A nanobody against a Pseudomonadaceae DUF2845 protein

The most distinctive residue of this site was an aspartate that projected from a helix of the target, next to a patch of leucines. The target was a DUF2845 domain-containing protein from Pseudomonadaceae, and the binder was a 121-residue nanobody. Every structure and every effect on binding described here was computed by a prediction model, not measured.

Target sequence: MQLTRNAVTLLVTAVLAVINTSAYASMRCSNGIISEGDSTLVVLDKCGEPASSQTIPPVIGANGLPQNNSVTIENWVYGPDNGASRYLKFIDGKLVKIETRR

Starting nanobody: QLQLVESGGGLVQAGGSMRLSCAASGTSSLYSVGWHRQAPGKQRELVARIIGSITAYDDSVKGRFTISRDNTKNTVYLQMNSLKVEDTAVYYCAARPRTTGIGYEPGKDYWGQGTQVTVSS

Folding the sequences together gives this model.
């Protein structure tokens, strides 16, 4: 059945192409690779101490409690290394962004 | 050479609190310390870390455990509140050498002997 082999070949090629379009930002550290979704613990364990860190606490409402949908933001900076620095943003302890700046 | 001694473990009822200590001796100060635990038949897991002023926690202990450091005593603490039966494990502290770049020196942790924590229902 010649047509069935060609159809299988096309399906395998399409599946491989779909897999190649799904990528998350990642960063290599000396003790492993970190990716978006990783916790602050995982990043600290793999990458060590950042050169600087900033924590922006939730916005506090008039009743002394966090406002609805307010989050904790952490900004960590690694580097410079070879003229580049890596800026990491965490929301509620989960890595959401890795940005390289020269 | 860095030597680490854990203390403070024991038996506690669920919902209770306990503080573990990790004291260092020798010439090096504690800068980067992780608390790990190993339950019977399970792999050792990192639950909290302190490096400088930065702390981080595993989700399973966040809000219940607090890691802190007293530089005058060269000691790191793990305050454990609202303890659960699943927190039962041998708890180890480990010091990791400081690096000058991104990351740590792999495989260079200095480990204590561990302290047993048993949480009964």
């Amino acid at each position: 059945m010649q047509l069935t082999r060609n159809a299988v070949t096309l399906l395998v090629t399409a599946v491989l192409a779909v897999i190649n379009t799904s990528a998350y930002a990642s960063m290599r550290c000396s003790n492993g690779i970190i990716s978006e979704g990783d916790s602050t613990l995982v990043v600290l364990d793999k990458c060590g101490e950042p050169a600087s860190s900033q924590t922006i606490p939730p916005v506090i409402g008039a009743n002394g409690l966090p406002q609805n949908n307010s989050v904790t933001i952490e900004n960590w900076v690694y580097g410079p290394d070879n003229g580049a620095s890596r800026y990491l943003k965490f929301i509620d302890g989960k890595l959401v962004k890795i940005e390289t700046r020269r | 050479q860095l030597q680490l001694v854990e203390s403070g473990g024991g038996l506690v009822q669920a919902g209770g609190s306990m503080r573990l200590s990790c004291a260092a001796s020798g010439t090096s100060s504690l800068y980067s310390v992780g608390w790990h635990r190993q339950a019977p038949g399970k792999q050792r897991e990192l639950v909290a870390r302190i490096i400088g002023s930065i702390t981080a926690y595993d989700d399973s202990v966040k809000g219940r455990f607090t890691i802190s450091r007293d530089n005058t005593k060269n000691t790191v603490y793990l305050q454990m509140n609202s303890l659960k039966v699943e927190d039962t494990a041998v708890y180890y502290c480990a010091a990791r050498p400081r690096t000058t770049g991104i990351g740590y020196e792999p495989g260079k942790d200095y480990w204590g002997q561990g302290t047993q924590v048993t949480v009964s229902s």

Numbering is sequential along each chain, not by an antibody scheme. In the starting model that aspartate, D45, formed salt bridges with the nanobody's R49 and R96. Nanobody residues L46, I51, I54 and A56 covered the surface around the target's L41 and L44. Each candidate was made from the best design so far, the parent sequence.

With R96->W in CDR3, the parent sequence was predicted to remain the better binder. The arginine had paired with the target's D45, whereas tryptophan found no lasting partner. An aromatic ring cannot balance a carboxylate's charge, so the missing salt bridge was the likely cost.

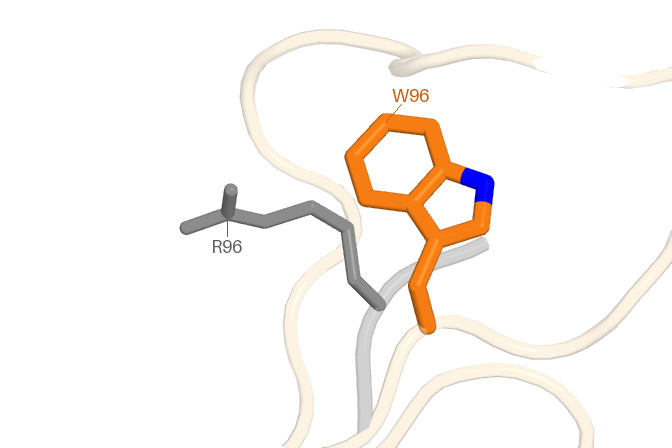
R96->W, with the old binder laid onto the new pose; in the close-ups the old side chain is gray, the new one orange and any target residues blue. Each close-up shows one of several predicted models, with close polar atoms joined by dashes; the text counts only contacts that most of the models share.

Predicted affinity after D58->F in CDR2 turned out lower. The aspartate had only grazed the target's L41, and phenylalanine packed against it. That looked like a sensible hydrophobic pairing, so the contacts did not explain the loss.

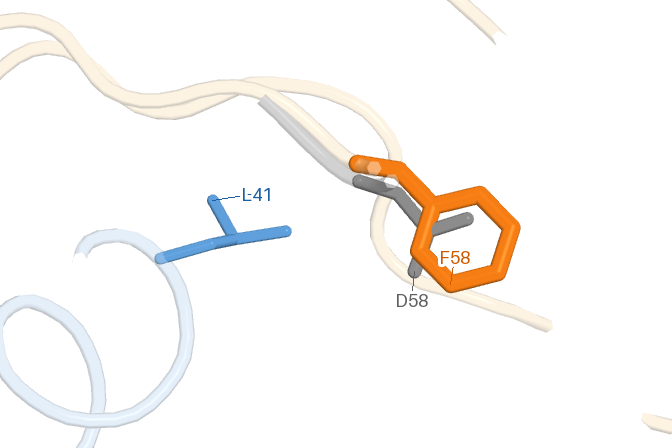
D58->F beside the target's L41.

Scoring R98->K in CDR3 suggested essentially unchanged binding, and the swap was not kept. The arginine had made only glancing contact with the target's E49, and lysine made none that persisted. With the charge conserved, there was probably little to lose.

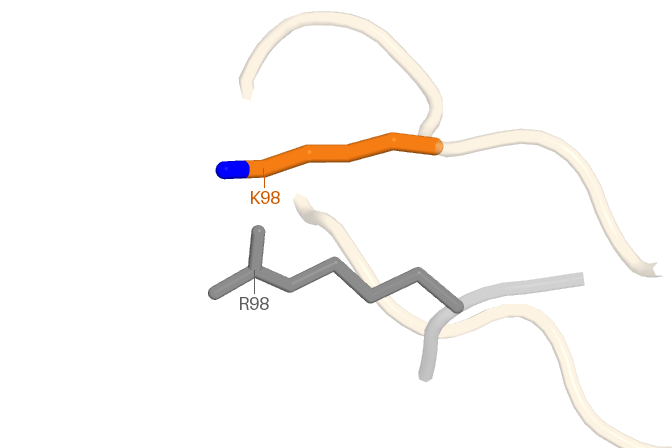
R98->K, with the old binder superposed on the new pose.

When G52->Y and A56->M went into CDR2 together, the parent sequence was predicted to be by far the better binder. G52 had sat at the edge of the target's E49, and A56 had nestled against its T40 and L41. The candidate could not be placed reliably on the target. Both swaps added bulk, which suggested crowding, but this pair alone could not assign the blame.

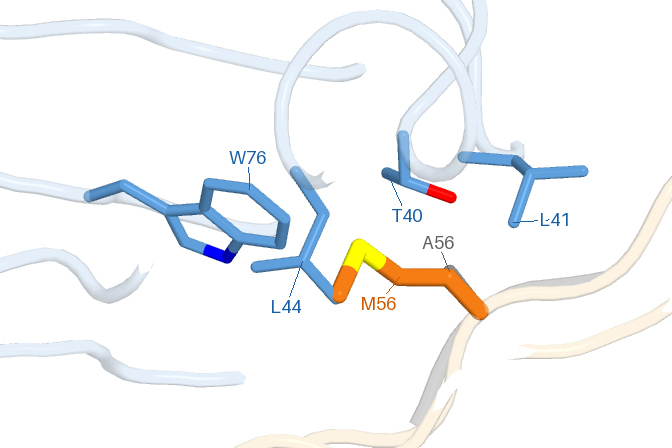
A56->M, with the variant laid onto the earlier pose near the target's T40, L41, L44 and W76.

Computed affinity following R98->N and Y104->L in CDR3 came out about the same, so neither was retained. Position 98 lost its faint contact with the target's E49. Y104 had leaned on the target's D45, while leucine lay against G48 and made a backbone hydrogen bond to S30. The loop may simply have traded contacts of similar worth.

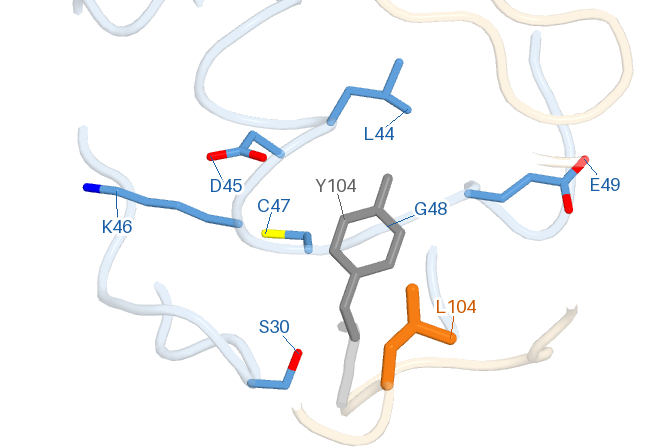
Y104->L with the target's S30 and the stretch from L44 to E49.

Scoring I54->L in CDR2 with I102->T in CDR3 pointed to better predicted binding, and this candidate became the parent sequence. Leucine kept the isoleucine's packing against the target's L44 and P50 but exchanged W76 for S53. Threonine gave up the backbone hydrogen bond from I102 to the target's S30 and held no steady contact. A better fit of leucine's differently branched side chain was plausible, although neither swap was tested alone.

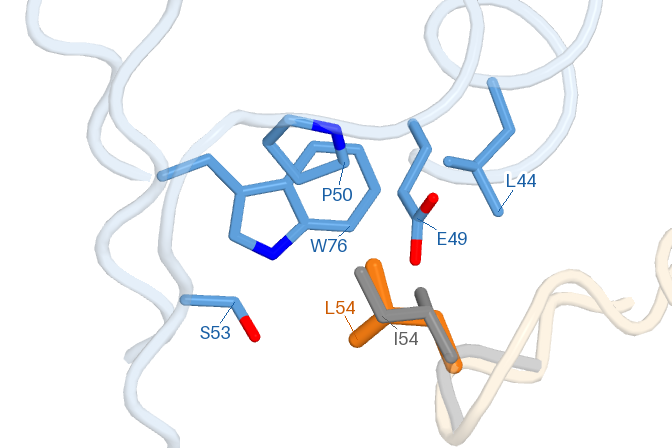
I54->L among the target's L44, E49, P50, S53 and W76.

With Y104->G, the parent sequence was matched as a predicted binder and stayed in place. In this background the tyrosine rested on the target's G48, and glycine instead formed a main-chain hydrogen bond with the backbone of C47. The ring therefore seemed dispensable here.

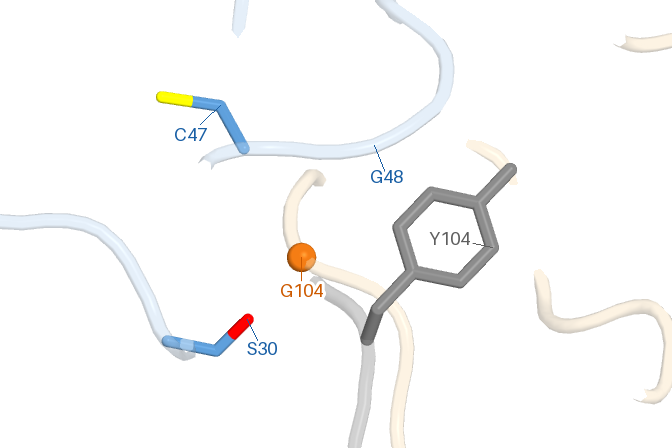
Y104->G near the target's S30, C47 and G48, with the old binder laid onto the new pose.

Predicted affinity after A56->M alone was far lower. Alanine's packing against the target's T40 and L41 gave way to a complex with no trustworthy pose. This swap was thus enough to cause the kind of collapse seen earlier, without G52->Y. The likeliest reading was that the helix left room for a methyl group but not for a long methionine.

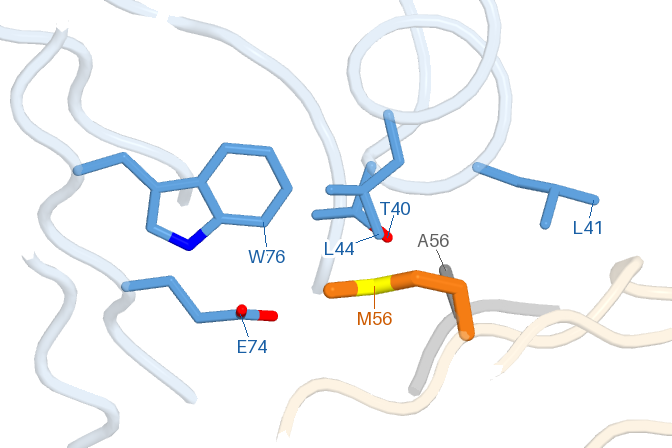
A56->M with the target's T40, L41, L44, E74 and W76.

Modelling G107->L in CDR3 suggested better binding, and the swap was carried forward. Glycine had made no stable contact, whereas leucine settled against the target's N31, C47 and G48. The rest of the loop also rearranged: G103 and E105 gained backbone hydrogen bonds to the target's S30, and Y104 moved from the target's G48 to D81. The gain may have come both from covering that surface and from seating the loop differently.

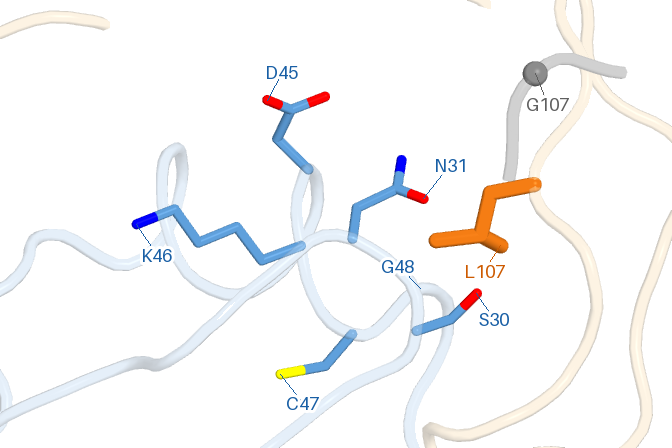
G107->L by the target's S30, N31, C47 and G48, with the old binder overlaid on the new pose.

Against R96->N, the parent sequence was again predicted to bind better. Arginine had held the target's D45 by both a salt bridge and a hydrogen bond to its backbone, and the shorter, neutral asparagine kept neither. The pose shifted, G103 and E105 let go of the target's S30, and Y104 left D81 for S30. Taken with the tryptophan result, this argued for a long, positive side chain at position 96.

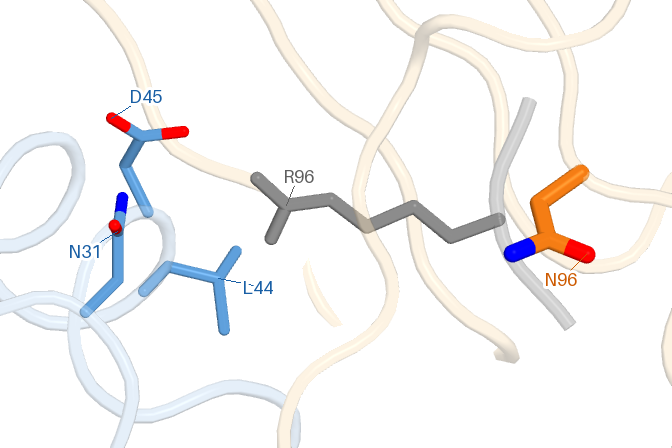
R96->N near the target's N31, L44 and D45.

Modelled affinity following L107->H was about unchanged, and leucine stayed. Histidine replaced the packing against the target's N31, C47 and G48 with a hydrogen bond to N31. This partly polar surface apparently accepted either kind of contact.

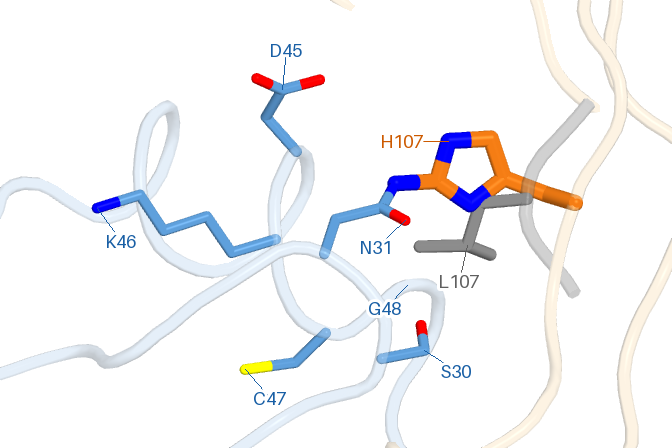
L107->H with the target's S30, N31 and D45 through G48.

Scoring T102->I with Y104->G suggested similar binding, so the pair was set aside. In the parent sequence, T102 now made a backbone hydrogen bond to the target's R86, while Y104 lay against D81 and R86 and hydrogen bonded to the latter. Isoleucine packed against the target's M27, Y78 and D81, glycine merely brushed S30, and the bonds from the nanobody's G103 and E105 to S30 disappeared. The new packing may have offset those losses.

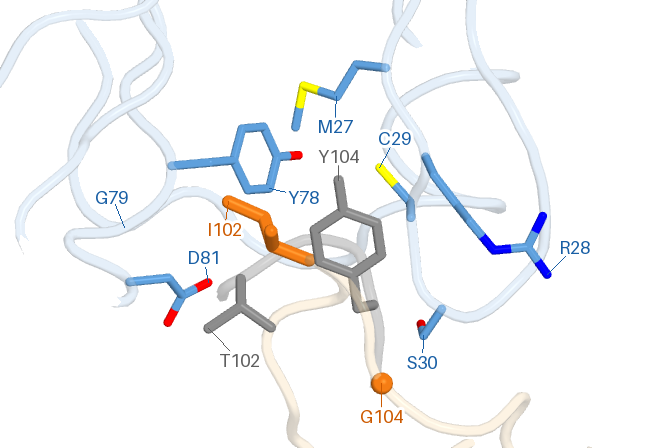
T102->I and Y104->G near the target's M27, S30, Y78 and D81, with the old binder laid onto the new pose.

With R49->F in CDR2, the parent sequence was equalled in predicted binding, and the swap was dropped. Despite its salt bridge in the starting model, R49 by now only skimmed the target's L41, L44 and D45. Phenylalanine packed against D45. The charge at position 49 thus appeared to matter less than that at 96, at least in this background.

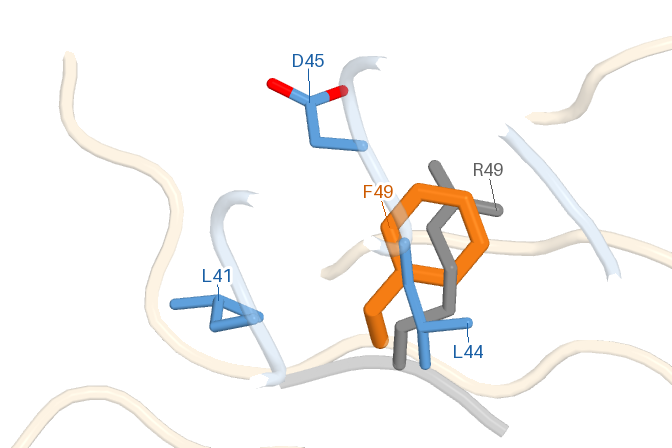
R49->F facing the target's L41, L44 and D45.

Predicted affinity after S28->L in CDR1 turned out higher, making this the new parent sequence. Neither serine nor leucine kept any contact with the target. Elsewhere, the nanobody's T99 gained a hydrogen bond to the backbone of the target's E49, while Y31 in CDR1 lost its hydrogen bond and packing with that residue. The effect was presumably indirect, and the contacts offered no clear reason for it.

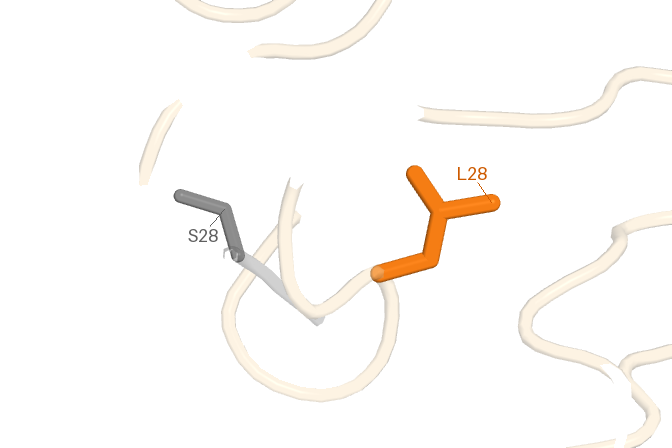
S28->L, with the old binder superposed on the new pose.

Scoring L54->D with L107->I predicted far poorer binding. L54 had rested on the target's P50 and S53, and aspartate made no lasting contact. Isoleucine at 107 still reached the target's N31 but no longer C47 or G48. The nanobody's A56 also came away from the target's T40, while its R98 gained packing against E49. Placing a carboxylate by a largely nonpolar patch on an acidic face was the more obvious suspect, but the two swaps were not separated.

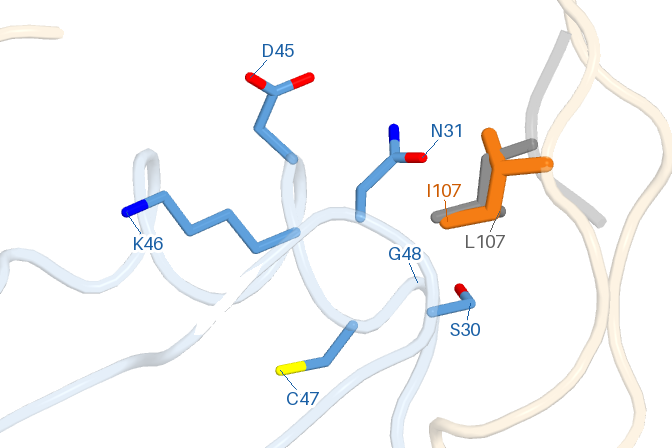
L107->I beside the target's S30, N31, C47 and G48.

With T100->L in CDR3, the parent sequence was matched as a modelled binder and was retained. Threonine had only just reached the target's A51, and leucine had no consistent contact, so this position seemed to contribute little.

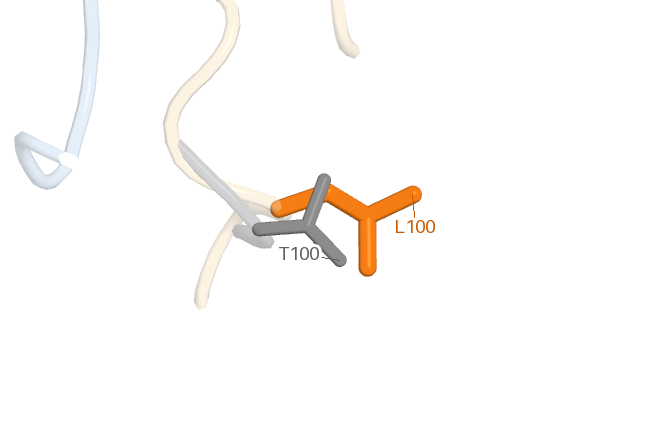
The old and new side chains of T100->L.

The best design overall carried S28->L, I54->L, I102->T and G107->L. It was predicted to bind far better than the starting nanobody, and its interface was modelled with confidence.

Final nanobody: QLQLVESGGGLVQAGGSMRLSCAASGTLSLYSVGWHRQAPGKQRELVARIIGSLTAYDDSVKGRFTISRDNTKNTVYLQMNSLKVEDTAVYYCAARPRTTGTGYEPLKDYWGQGTQVTVSS

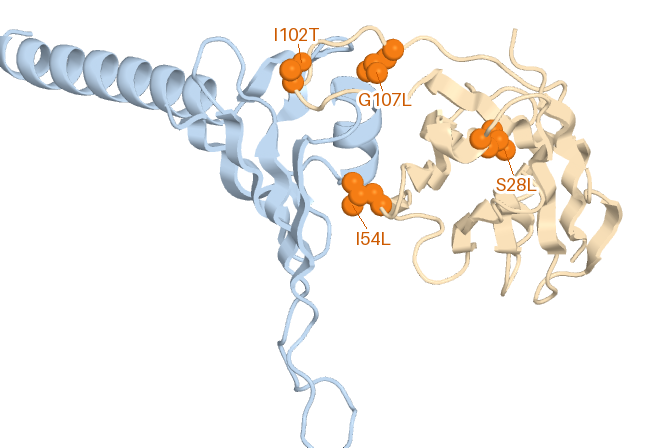
The whole final complex, with the target pale blue, the binder pale orange and the side chains that differ from the start as orange spheres.

Taken together, the predictions favored a binder that met the target's D45 with an arginine at 96 and covered the neighboring surface, from T40 to S53, with nonpolar side chains at 46, 51, 54 and 56. Position 56 did best as a small alanine, and leucine at 54 belonged to a favorable pair of swaps. Salt bridges from the nanobody's D59 to the target's K94, and from R98 to the target's E49, also featured in the final model, though the first was never varied and R98 had been replaceable earlier.

In CDR3, the predictions favored a side chain at 107 that reached the target's N31, with leucine and histidine doing about equally well. The final loop also made backbone hydrogen bonds to the target's S30, G79 and R86. Binder positions 49, 100 and 104 tolerated the swaps tried, and leucine at 28 helped without a direct contact. The changes to avoid were removing the arginine at 96, placing methionine at 56 or phenylalanine at 58, and combining aspartate at 54 with isoleucine at 107.